Substitutions in an antibody Fv against a Rhodobacterales RiboL-PSP-HEPN domain-containing protein

Target sequence: MAGNRPLNIFEKTNDRATALFDYAEAHARLPIADDLVRSGVVISVAGFDRYFTAKFCDVLVPYLKASTRVSEDILERLEEAGLSTEFALELLVSDRPFRKIRTIVQNSLSKHTTHRTDVIDKLFLGLALKDLCPNAQRRVGRRNMLRRIELIVDVRNDIAHSGPVNTRGNPKAIDVEEIRRKTLDMAIFIRACDSIIDNKFGVKPVVSA

Starting Fv: VH: QVQLQQPGTDLVKPGASVKLSCKASGYNFSLAQIHWVKQRPGQGLEWIGNIFVLLNVINQNEKFKNKATLTVDKSSSTAYMHLSSLTSEDSAVYYCAIMNRKNAYWGQGTTLTVSS VL: DIVMTQSQKFMSTSVGDRVSVTCKASQNVNDLLAWYQQKPGQSPKALIYSATNRYSGVPDRFTGSGSGTDFTLTISDVQSEDLTEYFCEQYGGSRSTFGGGTKLEIK

This is the structural model for those sequences.
Amino acid sequence: MAGNRPLNIFEKTNDRATALFDYAEAHARLPIADDLVRSGVVISVAGFDRYFTAKFCDVLVPYLKASTRVSEDILERLEEAGLSTEFALELLVSDRPFRKIRTIVQNSLSKHTTHRTDVIDKLFLGLALKDLCPNAQRRVGRRNMLRRIELIVDVRNDIAHSGPVNTRGNPKAIDVEEIRRKTLDMAIFIRACDSIIDNKFGVKPVVSA
Amino acid sequence: QVQLQQPGTDLVKPGASVKLSCKASGYNFSLAQIHWVKQRPGQGLEWIGNIFVLLNVINQNEKFKNKATLTVDKSSSTAYMHLSSLTSEDSAVYYCAIMNRKNAYWGQGTTLTVSS
Amino acid sequence: DIVMTQSQKFMSTSVGDRVSVTCKASQNVNDLLAWYQQKPGQSPKALIYSATNRYSGVPDRFTGSGSGTDFTLTISDVQSEDLTEYFCEQYGGSRSTFGGGTKLEIK
Repeated sequence: MAGNRPLNIFEKTNDRATALFDYAEAHARLPIADDLVRSGVVISVAGFDRYFTAKFCDVLVPYLKASTRVSEDILERLEEAGLSTEFALELLVSDRPFRKIRTIVQNSLSKHTTHRTDVIDKLFLGLALKDLCPNAQRRVGRRNMLRRIELIVDVRNDIAHSGPVNTRGNPKAIDVEEIRRKTLDMAIFIRACDSIIDNKFGVKPVVSA
Repeated sequence: QVQLQQPGTDLVKPGASVKLSCKASGYNFSLAQIHWVKQRPGQGLEWIGNIFVLLNVINQNEKFKNKATLTVDKSSSTAYMHLSSLTSEDSAVYYCAIMNRKNAYWGQGTTLTVSS
Repeated sequence: DIVMTQSQKFMSTSVGDRVSVTCKASQNVNDLLAWYQQKPGQSPKALIYSATNRYSGVPDRFTGSGSGTDFTLTISDVQSEDLTEYFCEQYGGSRSTFGGGTKLEIK
């Protein structure tokens, strides 16, 4: 239902990637079938990054309101996002200062992208949530899940830097079955992370100002 | 390098109000959480509350909710605690502090004396 | 509110001894506990954060231990300057509370 916006947005994004994989499989004879699969990978990894950035910001505001002592890691992130004394004065006159802080932090995190599991773990460690990614893998009970997630991120990066298949008959560019399996791992992983984050913080799913 | 400057003493009459100050330097004031702590002579430390400057969020010991009001002046990097309806029970040293998970910086304290 | 109890108000010890100051929380505070030293006429000095981590410049003879509800500050090889007062503080939520303090005295 309403309430868990980062997870719901991810699920909708993932549905679009799956539709691209489905269409590519049904029309494998098209010259662009593999390009549709590549597009699905790009969309899926973008949804992965967006989820963790948005979920962090959803938890950040309640954390800042409720913490007697905010961690140095979080204070450094606020400073990197450009929160200065002058900006703090602007917040005093804002109708929705917490939404403004959320937006600024989310934009800052998006510039540095959050798609490696060690980066994700470091991000949430600042909120005193240790070992998010390993615990999510343990919860789902699948070995090497973190490695497989890193591999699909590598595939996205290769797509961004490499051209499509050439006419020289070099190895096939992309295997939709392998991509579909890895995309499923990403979705299962995100659902486990979401459950762990919500359980740790006892969080109302939506922070709206 | 971080310094919290507090006046050393203040003498006030019962029933009056006082505004204690804490000027911060060497720290990014916008990101400060300013804590206030009371210590009566020969007694332990008592947490009054804090204010997160960036968000203007105040958390406060319920005992002090009708006694102490926490504010900041961001342009002067100064935190204030207003104490109202003073009695002899309010005679104490009042410390300000910036306390993070890994760092704690304390002012020297203001000795408030409430005397007839 | 979370009550922090230091059951011994006074403890006698000798220079060179090992002494342990205890602190008990009324609820689980995980590891979000600090220890402070306060000499007469001075501001508190932070010793330990997150139950076990020394602040910069704090001598190795100060060791914090415990988690949840039971916490201990251990001073090994007590020095004469250590014969003063110690407070615990929980900061596991939106409100902080201090223990009542423990004064170390020469035997």

The site comprises a target loop, Ser67 to Ser71, its flanking helices, and a nonpolar patch including Leu64, Leu83, Phe98 and Ile101. Numbering is sequential along each chain. Antibody residues are marked VH or VL, and unmarked residues are the target's. Every structure and binding effect described here is calculated, not measured. The parent is the best design so far.

Trial 1. VH valine 57, which rests against Lys65 and Phe98, is changed to alanine. The substitution is predicted to stabilize the complex and is carried forward. Alanine keeps only the Lys65 contact, and other contacts also disappear, leaving the gain unexplained.

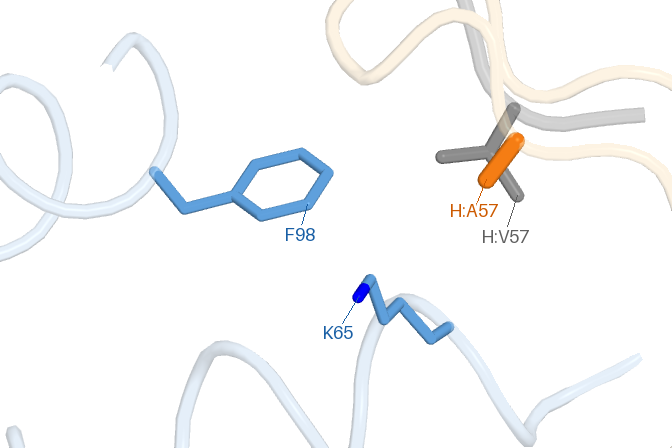
VH valine 57 to alanine near Lys65 and Phe98, with the old side chain gray, the new orange and target residues blue. Each close-up shows one of several predicted models, with close polar atoms joined by dashes; a bond that most other predictions lack is treated as absent in the text.

Trial 2. The substitutions are VH serine 30 to glycine and phenylalanine 52 to serine. The serine grazes Ser84, Thr85 and Ala88, and the phenylalanine contacts Leu64. Strong destabilization is predicted. No reliable binding arrangement emerges; losing the aromatic ring is a plausible but unisolated cause.

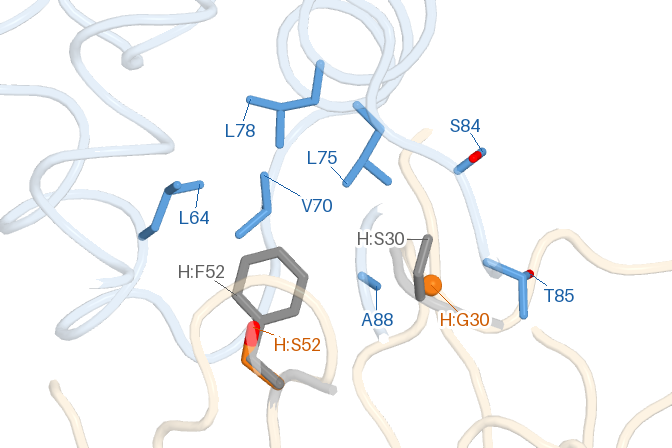
VH serine 30 to glycine and phenylalanine 52 to serine, overlaid on the parent near Leu64, Ser84 and Thr85.

Trial 3. VH serine 30, beside Ser84 and Thr85, becomes glutamate, and VH leucine 55, against Leu64 and Phe98, becomes phenylalanine. The pair is predicted to destabilize the complex severely. The Fv cannot be placed with confidence, so any role for added charge or bulk is conjecture.

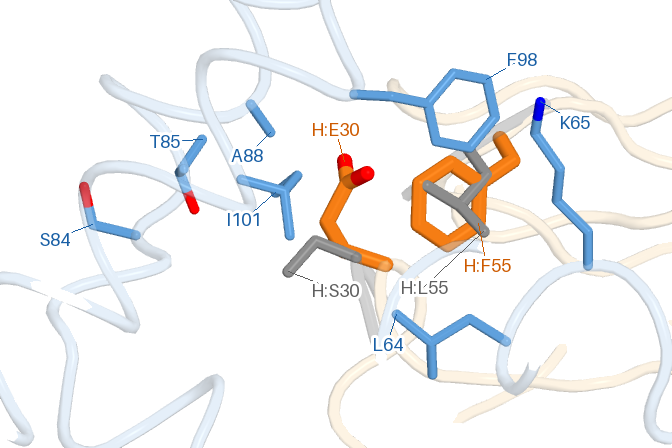
VH serine 30 to glutamate and leucine 55 to phenylalanine, with Leu64, Ser84, Thr85 and Phe98.

Trial 4. This trial combines VH tyrosine 27 to phenylalanine, phenylalanine 52 to valine and asparagine 100 to serine. The original residues respectively brush Leu75, contact Leu64, and touch Glu72 and Leu75. The predicted complex is much less stable. VH Phe27 has no persistent contact, VH Val52 meets Leu75 instead of Leu64, and VH Ser100 hydrogen-bonds to Glu72. VH Gln33 loses its bonds to Ser67 and Thr68, suggesting a loosened hold on the loop.

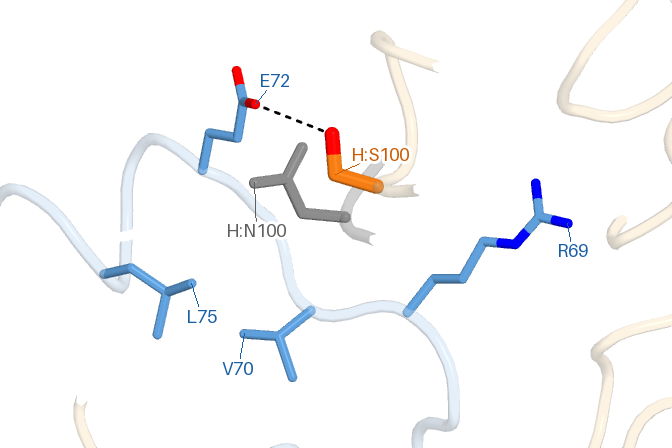
VH asparagine 100 to serine, with Arg69, Glu72 and Leu75.

Trial 5. VH tyrosine 27, near Leu75, goes to arginine, VH glutamine 33 to alanine and VH asparagine 59 to histidine. The glutamine hydrogen-bonds to the backbone of Ser67, Thr68 and Val70, and the asparagine to that of Lys65. Together they are predicted to destabilize the complex greatly. No dependable model results, perhaps because two backbone-binding amides vanish at once.

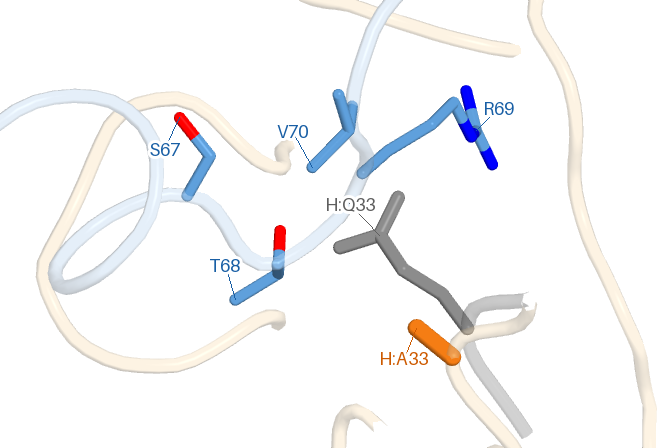
VH glutamine 33 to alanine beside Ser67 through Val70.

Trial 6. VH serine 30, lightly touching Ser84, Thr85 and Ala88, becomes asparagine, while VH arginine 101, against Ser71, becomes threonine. The prediction is a more stable complex, and both enter the parent. Threonine retains the Ser71 contact, while asparagine hydrogen-bonds to the backbone of Ser84 and Thr85. Its longer reach may help, though neither substitution is tested alone.

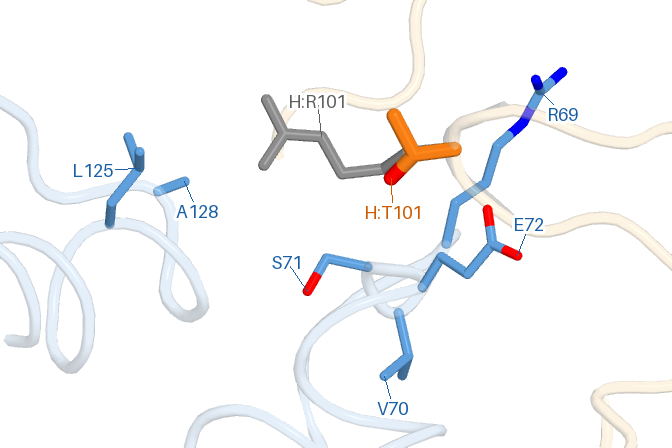
VH arginine 101 to threonine, with Val70, Ser71 and Glu72.

Trial 7. VH asparagine 100 to serine accompanies VH lysine 102 to arginine and VL leucine 32 to histidine. The asparagine contacts Leu75, the lysine grazes Glu72, and the leucine has no lasting contact. The set is predicted to stabilize the complex and is kept. VH Ser100 hydrogen-bonds to Arg69 through its backbone and also bonds to Glu72. The backbones of VH Arg102 and VH Asn103 bond to Glu72, while VL His32 just reaches Ala128. A richer network around the carboxylate probably contributes, and the serine now looks an unlikely culprit in trial 4.

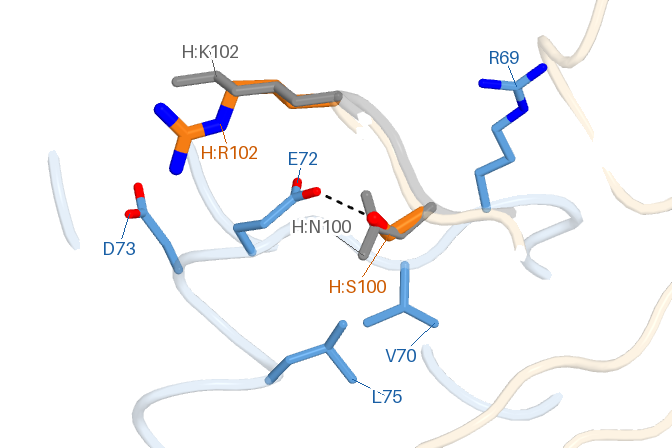
VH asparagine 100 to serine and lysine 102 to arginine, with Arg69, Glu72 and Asp73.

Trial 8. The substitutions are VH methionine 99 to leucine, VL asparagine 30 to glutamate and VL serine 96 to alanine. The methionine lies against Arg69, the asparagine makes no regular contact, and the serine skims Thr68. Predicted stability is essentially unchanged, and the parent stays. Leucine and alanine preserve the old contacts. Salt bridges appear, including VL Glu30 to Lys200, but may gain little over interactions with water.

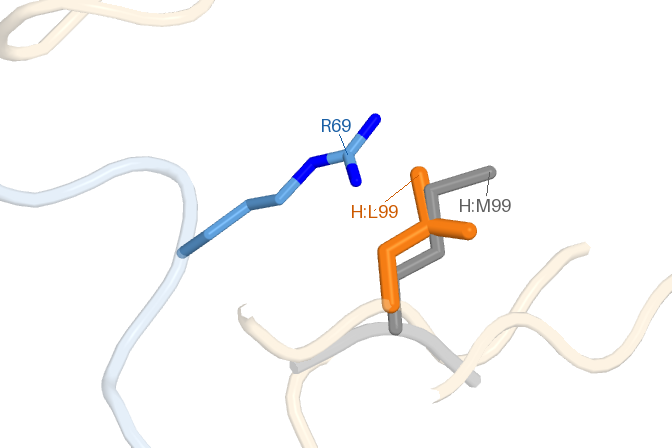
VH methionine 99 to leucine beside Arg69.

Trial 9. VH leucine 31 becomes methionine, VH glutamine 33 alanine and VH arginine 102 serine. The leucine contacts Leu78, Glu79 and Ser84, the glutamine grips the target loop, and the arginine engages Glu72. A large destabilization is predicted. Methionine adds Leu75 and Leu83 contacts and serine still bonds to Glu72, but alanine only brushes Thr68. As in trial 5, the missing amide is a likely contributor.

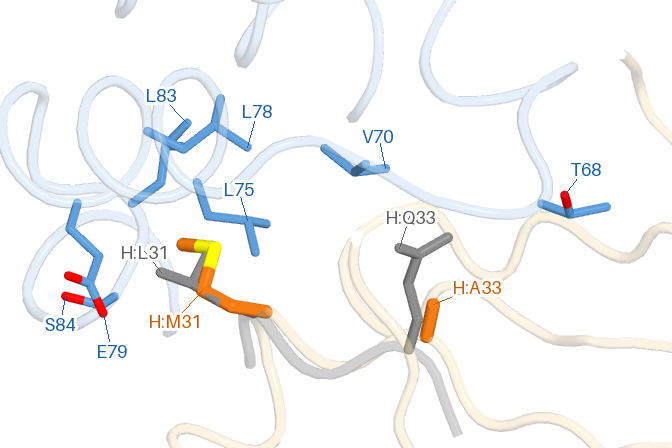
VH leucine 31 to methionine and glutamine 33 to alanine, with Thr68, Val70, Leu75 and Leu78.

Trial 10. VH phenylalanine 52, against Leu64 and Val70, goes to alanine, and VH serine 100, bonded to Arg69 and Glu72, goes to arginine. These are predicted to destabilize the complex sharply. Arginine forms a salt bridge with Glu72 but loses the Arg69 bond, and alanine scarcely reaches Leu64. The ion pair apparently cannot offset these losses.

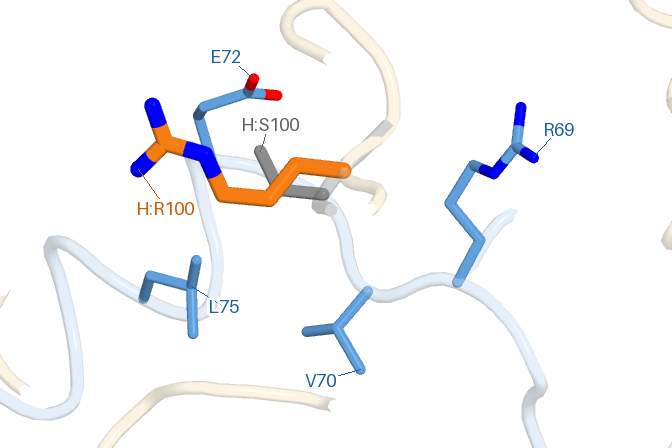
VH serine 100 to arginine, with Arg69, Glu72 and Leu75.

Trial 11. VH leucine 55 to phenylalanine is paired with VH arginine 102 to lysine. The leucine sits against Leu64, Phe98 and Ile101, and the arginine against Glu72. The complex is predicted to be destabilized. Both replacements keep the same partners, so contacts offer no explanation, although this phenylalanine also features in trial 3.

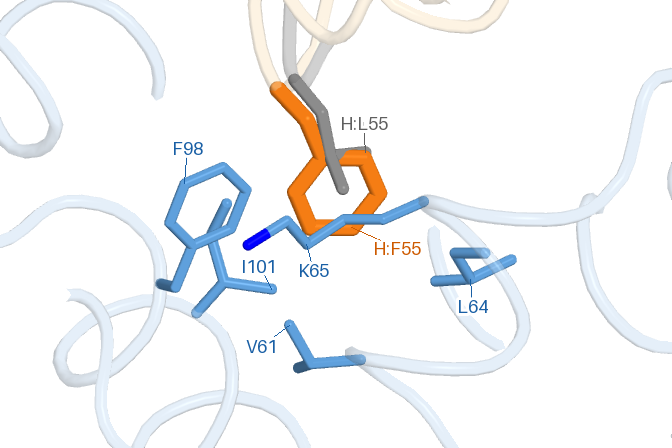
VH leucine 55 to phenylalanine among Leu64, Phe98 and Ile101.

Trial 12. VH leucine 55, contacting Leu64, Phe98 and Ile101, is changed to isoleucine. No appreciable stability change is predicted, and leucine stays. Isoleucine trades Ile101 for Lys65, suggesting that this patch accepts either aliphatic shape.

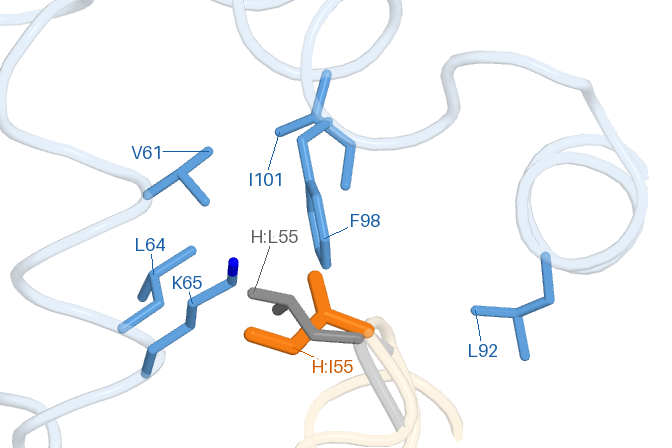
VH leucine 55 to isoleucine, with Leu64, Lys65, Phe98 and Ile101.

Trial 13. VH glutamine 33, bonded to the backbone of Ser67, Thr68 and Val70, is shortened to asparagine. The predicted complex is about as stable as the parent, which is retained. Only this residue's Thr68 bond survives, so an amide reaching that backbone may suffice.

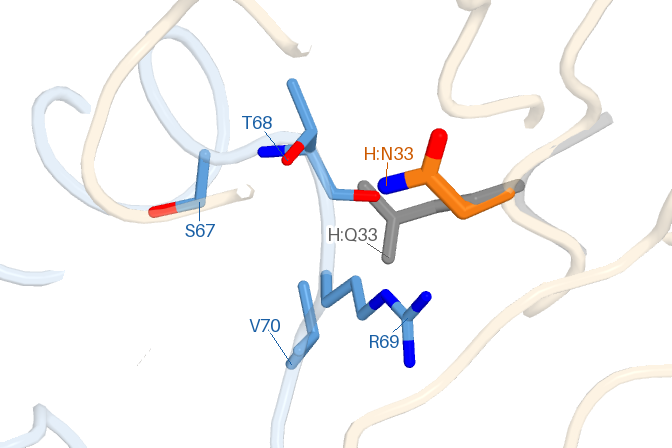
VH glutamine 33 to asparagine beside Ser67 through Val70.

Trial 14. VH asparagine 50 becomes leucine, VH serine 100 arginine and VL tyrosine 91 arginine. The asparagine bonds to the Thr68 backbone, the serine bonds to Arg69 and Glu72, and the tyrosine contacts Thr68 and Arg69. Predicted stability falls steeply. The Fv shifts, and VH Arg100 pairs with Glu72 and Glu79. However, leucine cannot make the Thr68 bond, and VL Arg91 approaches Arg69, probably causing repulsion.

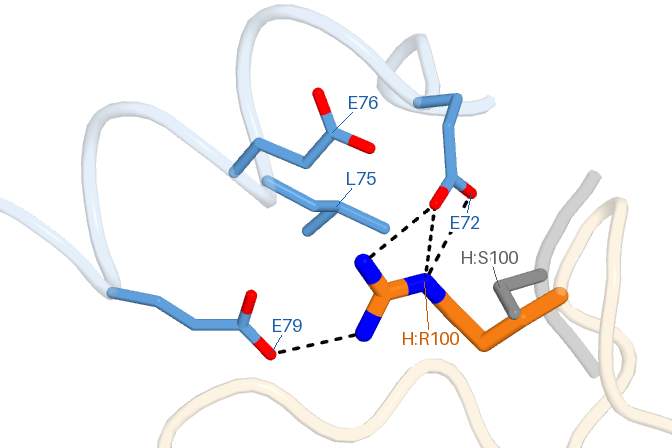
VH serine 100 to arginine near Glu72 and Glu79, with the parent overlaid on the variant.

Trial 15. VH methionine 99, against Arg69, goes to leucine, and VL arginine 95, whose backbone bonds to Thr68, goes to threonine. The predicted effect is neutral, and neither is adopted. Threonine only grazes Thr68, while leucine again contacts Arg69, suggesting that either nonpolar side chain serves.

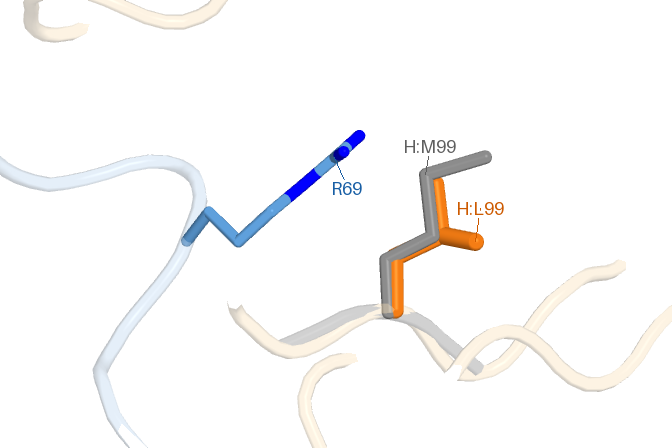
VH methionine 99 to leucine next to Arg69.

Trial 16. The substitutions are VH phenylalanine 52 to leucine and asparagine 103 to phenylalanine. The former residue contacts Leu64 and Val70, and the latter hydrogen-bonds to Glu72. They are predicted to destabilize the complex markedly. The Fv moves, VH Leu52 loses Leu64, and VH Phe103 touches Glu72 without bonding. Either loss could be responsible.

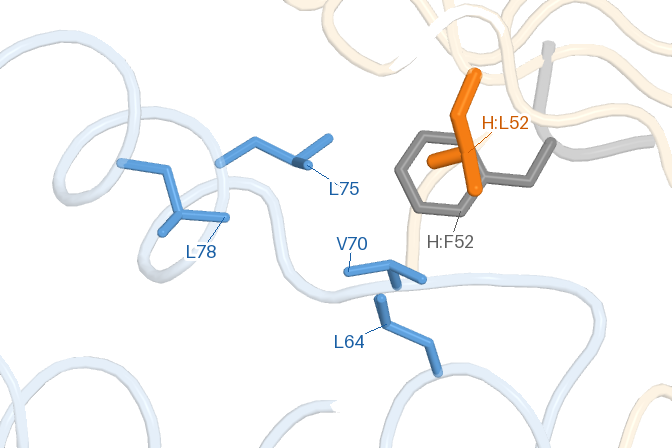
VH phenylalanine 52 to leucine, with Leu64, Val70 and Leu75.

Trial 17. VH leucine 54, against Leu83 and Ile101, becomes glutamate. This alone is predicted to destabilize the complex severely. No credible placement is found, probably because burying a carboxylate among nonpolar residues is costly.

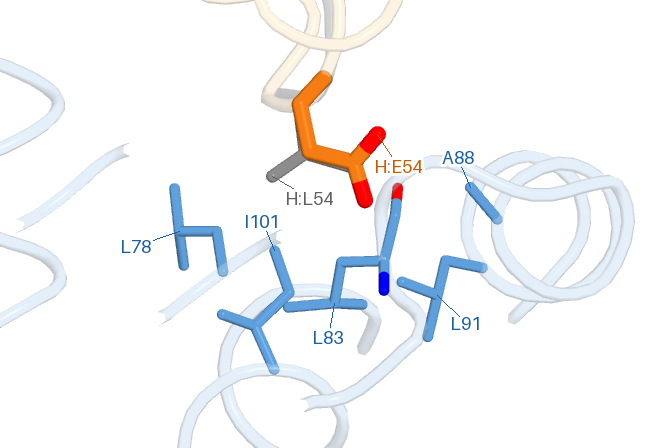
VH leucine 54 to glutamate, overlaid on the parent near Leu83 and Ile101.

The best design comes from trial 7 and is predicted to form a far more stable complex than the starting Fv, with a confidently modelled interface. It carries VH Asn30, Ala57, Ser100, Thr101 and Arg102, and VL His32.

Final Fv: VH: QVQLQQPGTDLVKPGASVKLSCKASGYNFNLAQIHWVKQRPGQGLEWIGNIFVLLNAINQNEKFKNKATLTVDKSSSTAYMHLSSLTSEDSAVYYCAIMSTRNAYWGQGTTLTVSS VL: DIVMTQSQKFMSTSVGDRVSVTCKASQNVNDHLAWYQQKPGQSPKALIYSATNRYSGVPDRFTGSGSGTDFTLTISDVQSEDLTEYFCEQYGGSRSTFGGGTKLEIK

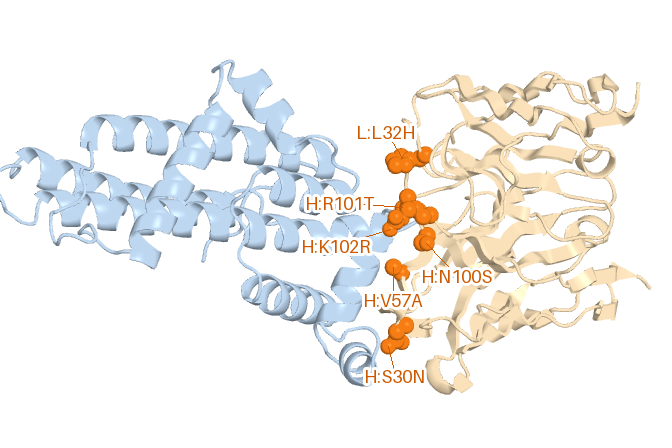
The final complex, with the target pale blue, the Fv pale orange and substituted side chains as orange spheres.

The predictions favor hydrogen bonds to the target loop's backbone, notably from amides at VH 33 and 50, while VL Tyr36, Tyr55, Glu89 and Tyr91 surround Arg69. They favor small polar residues at VH 100 and 101, with VH Ser100, Arg102 and Asn103 bonding to Glu72. The nonpolar patch suits leucine at VH 54, leucine or isoleucine at VH 55, and apparently phenylalanine at VH 52, whose replacements all fare badly, though never tested alone.

The clearest thing to avoid is an acidic residue at VH 54. Evidence from combined substitutions also argues against alanine at VH 33, phenylalanine at VH 55, arginine at VH 100 and positive charge beside Arg69. Extra salt bridges bring no evident predicted benefit.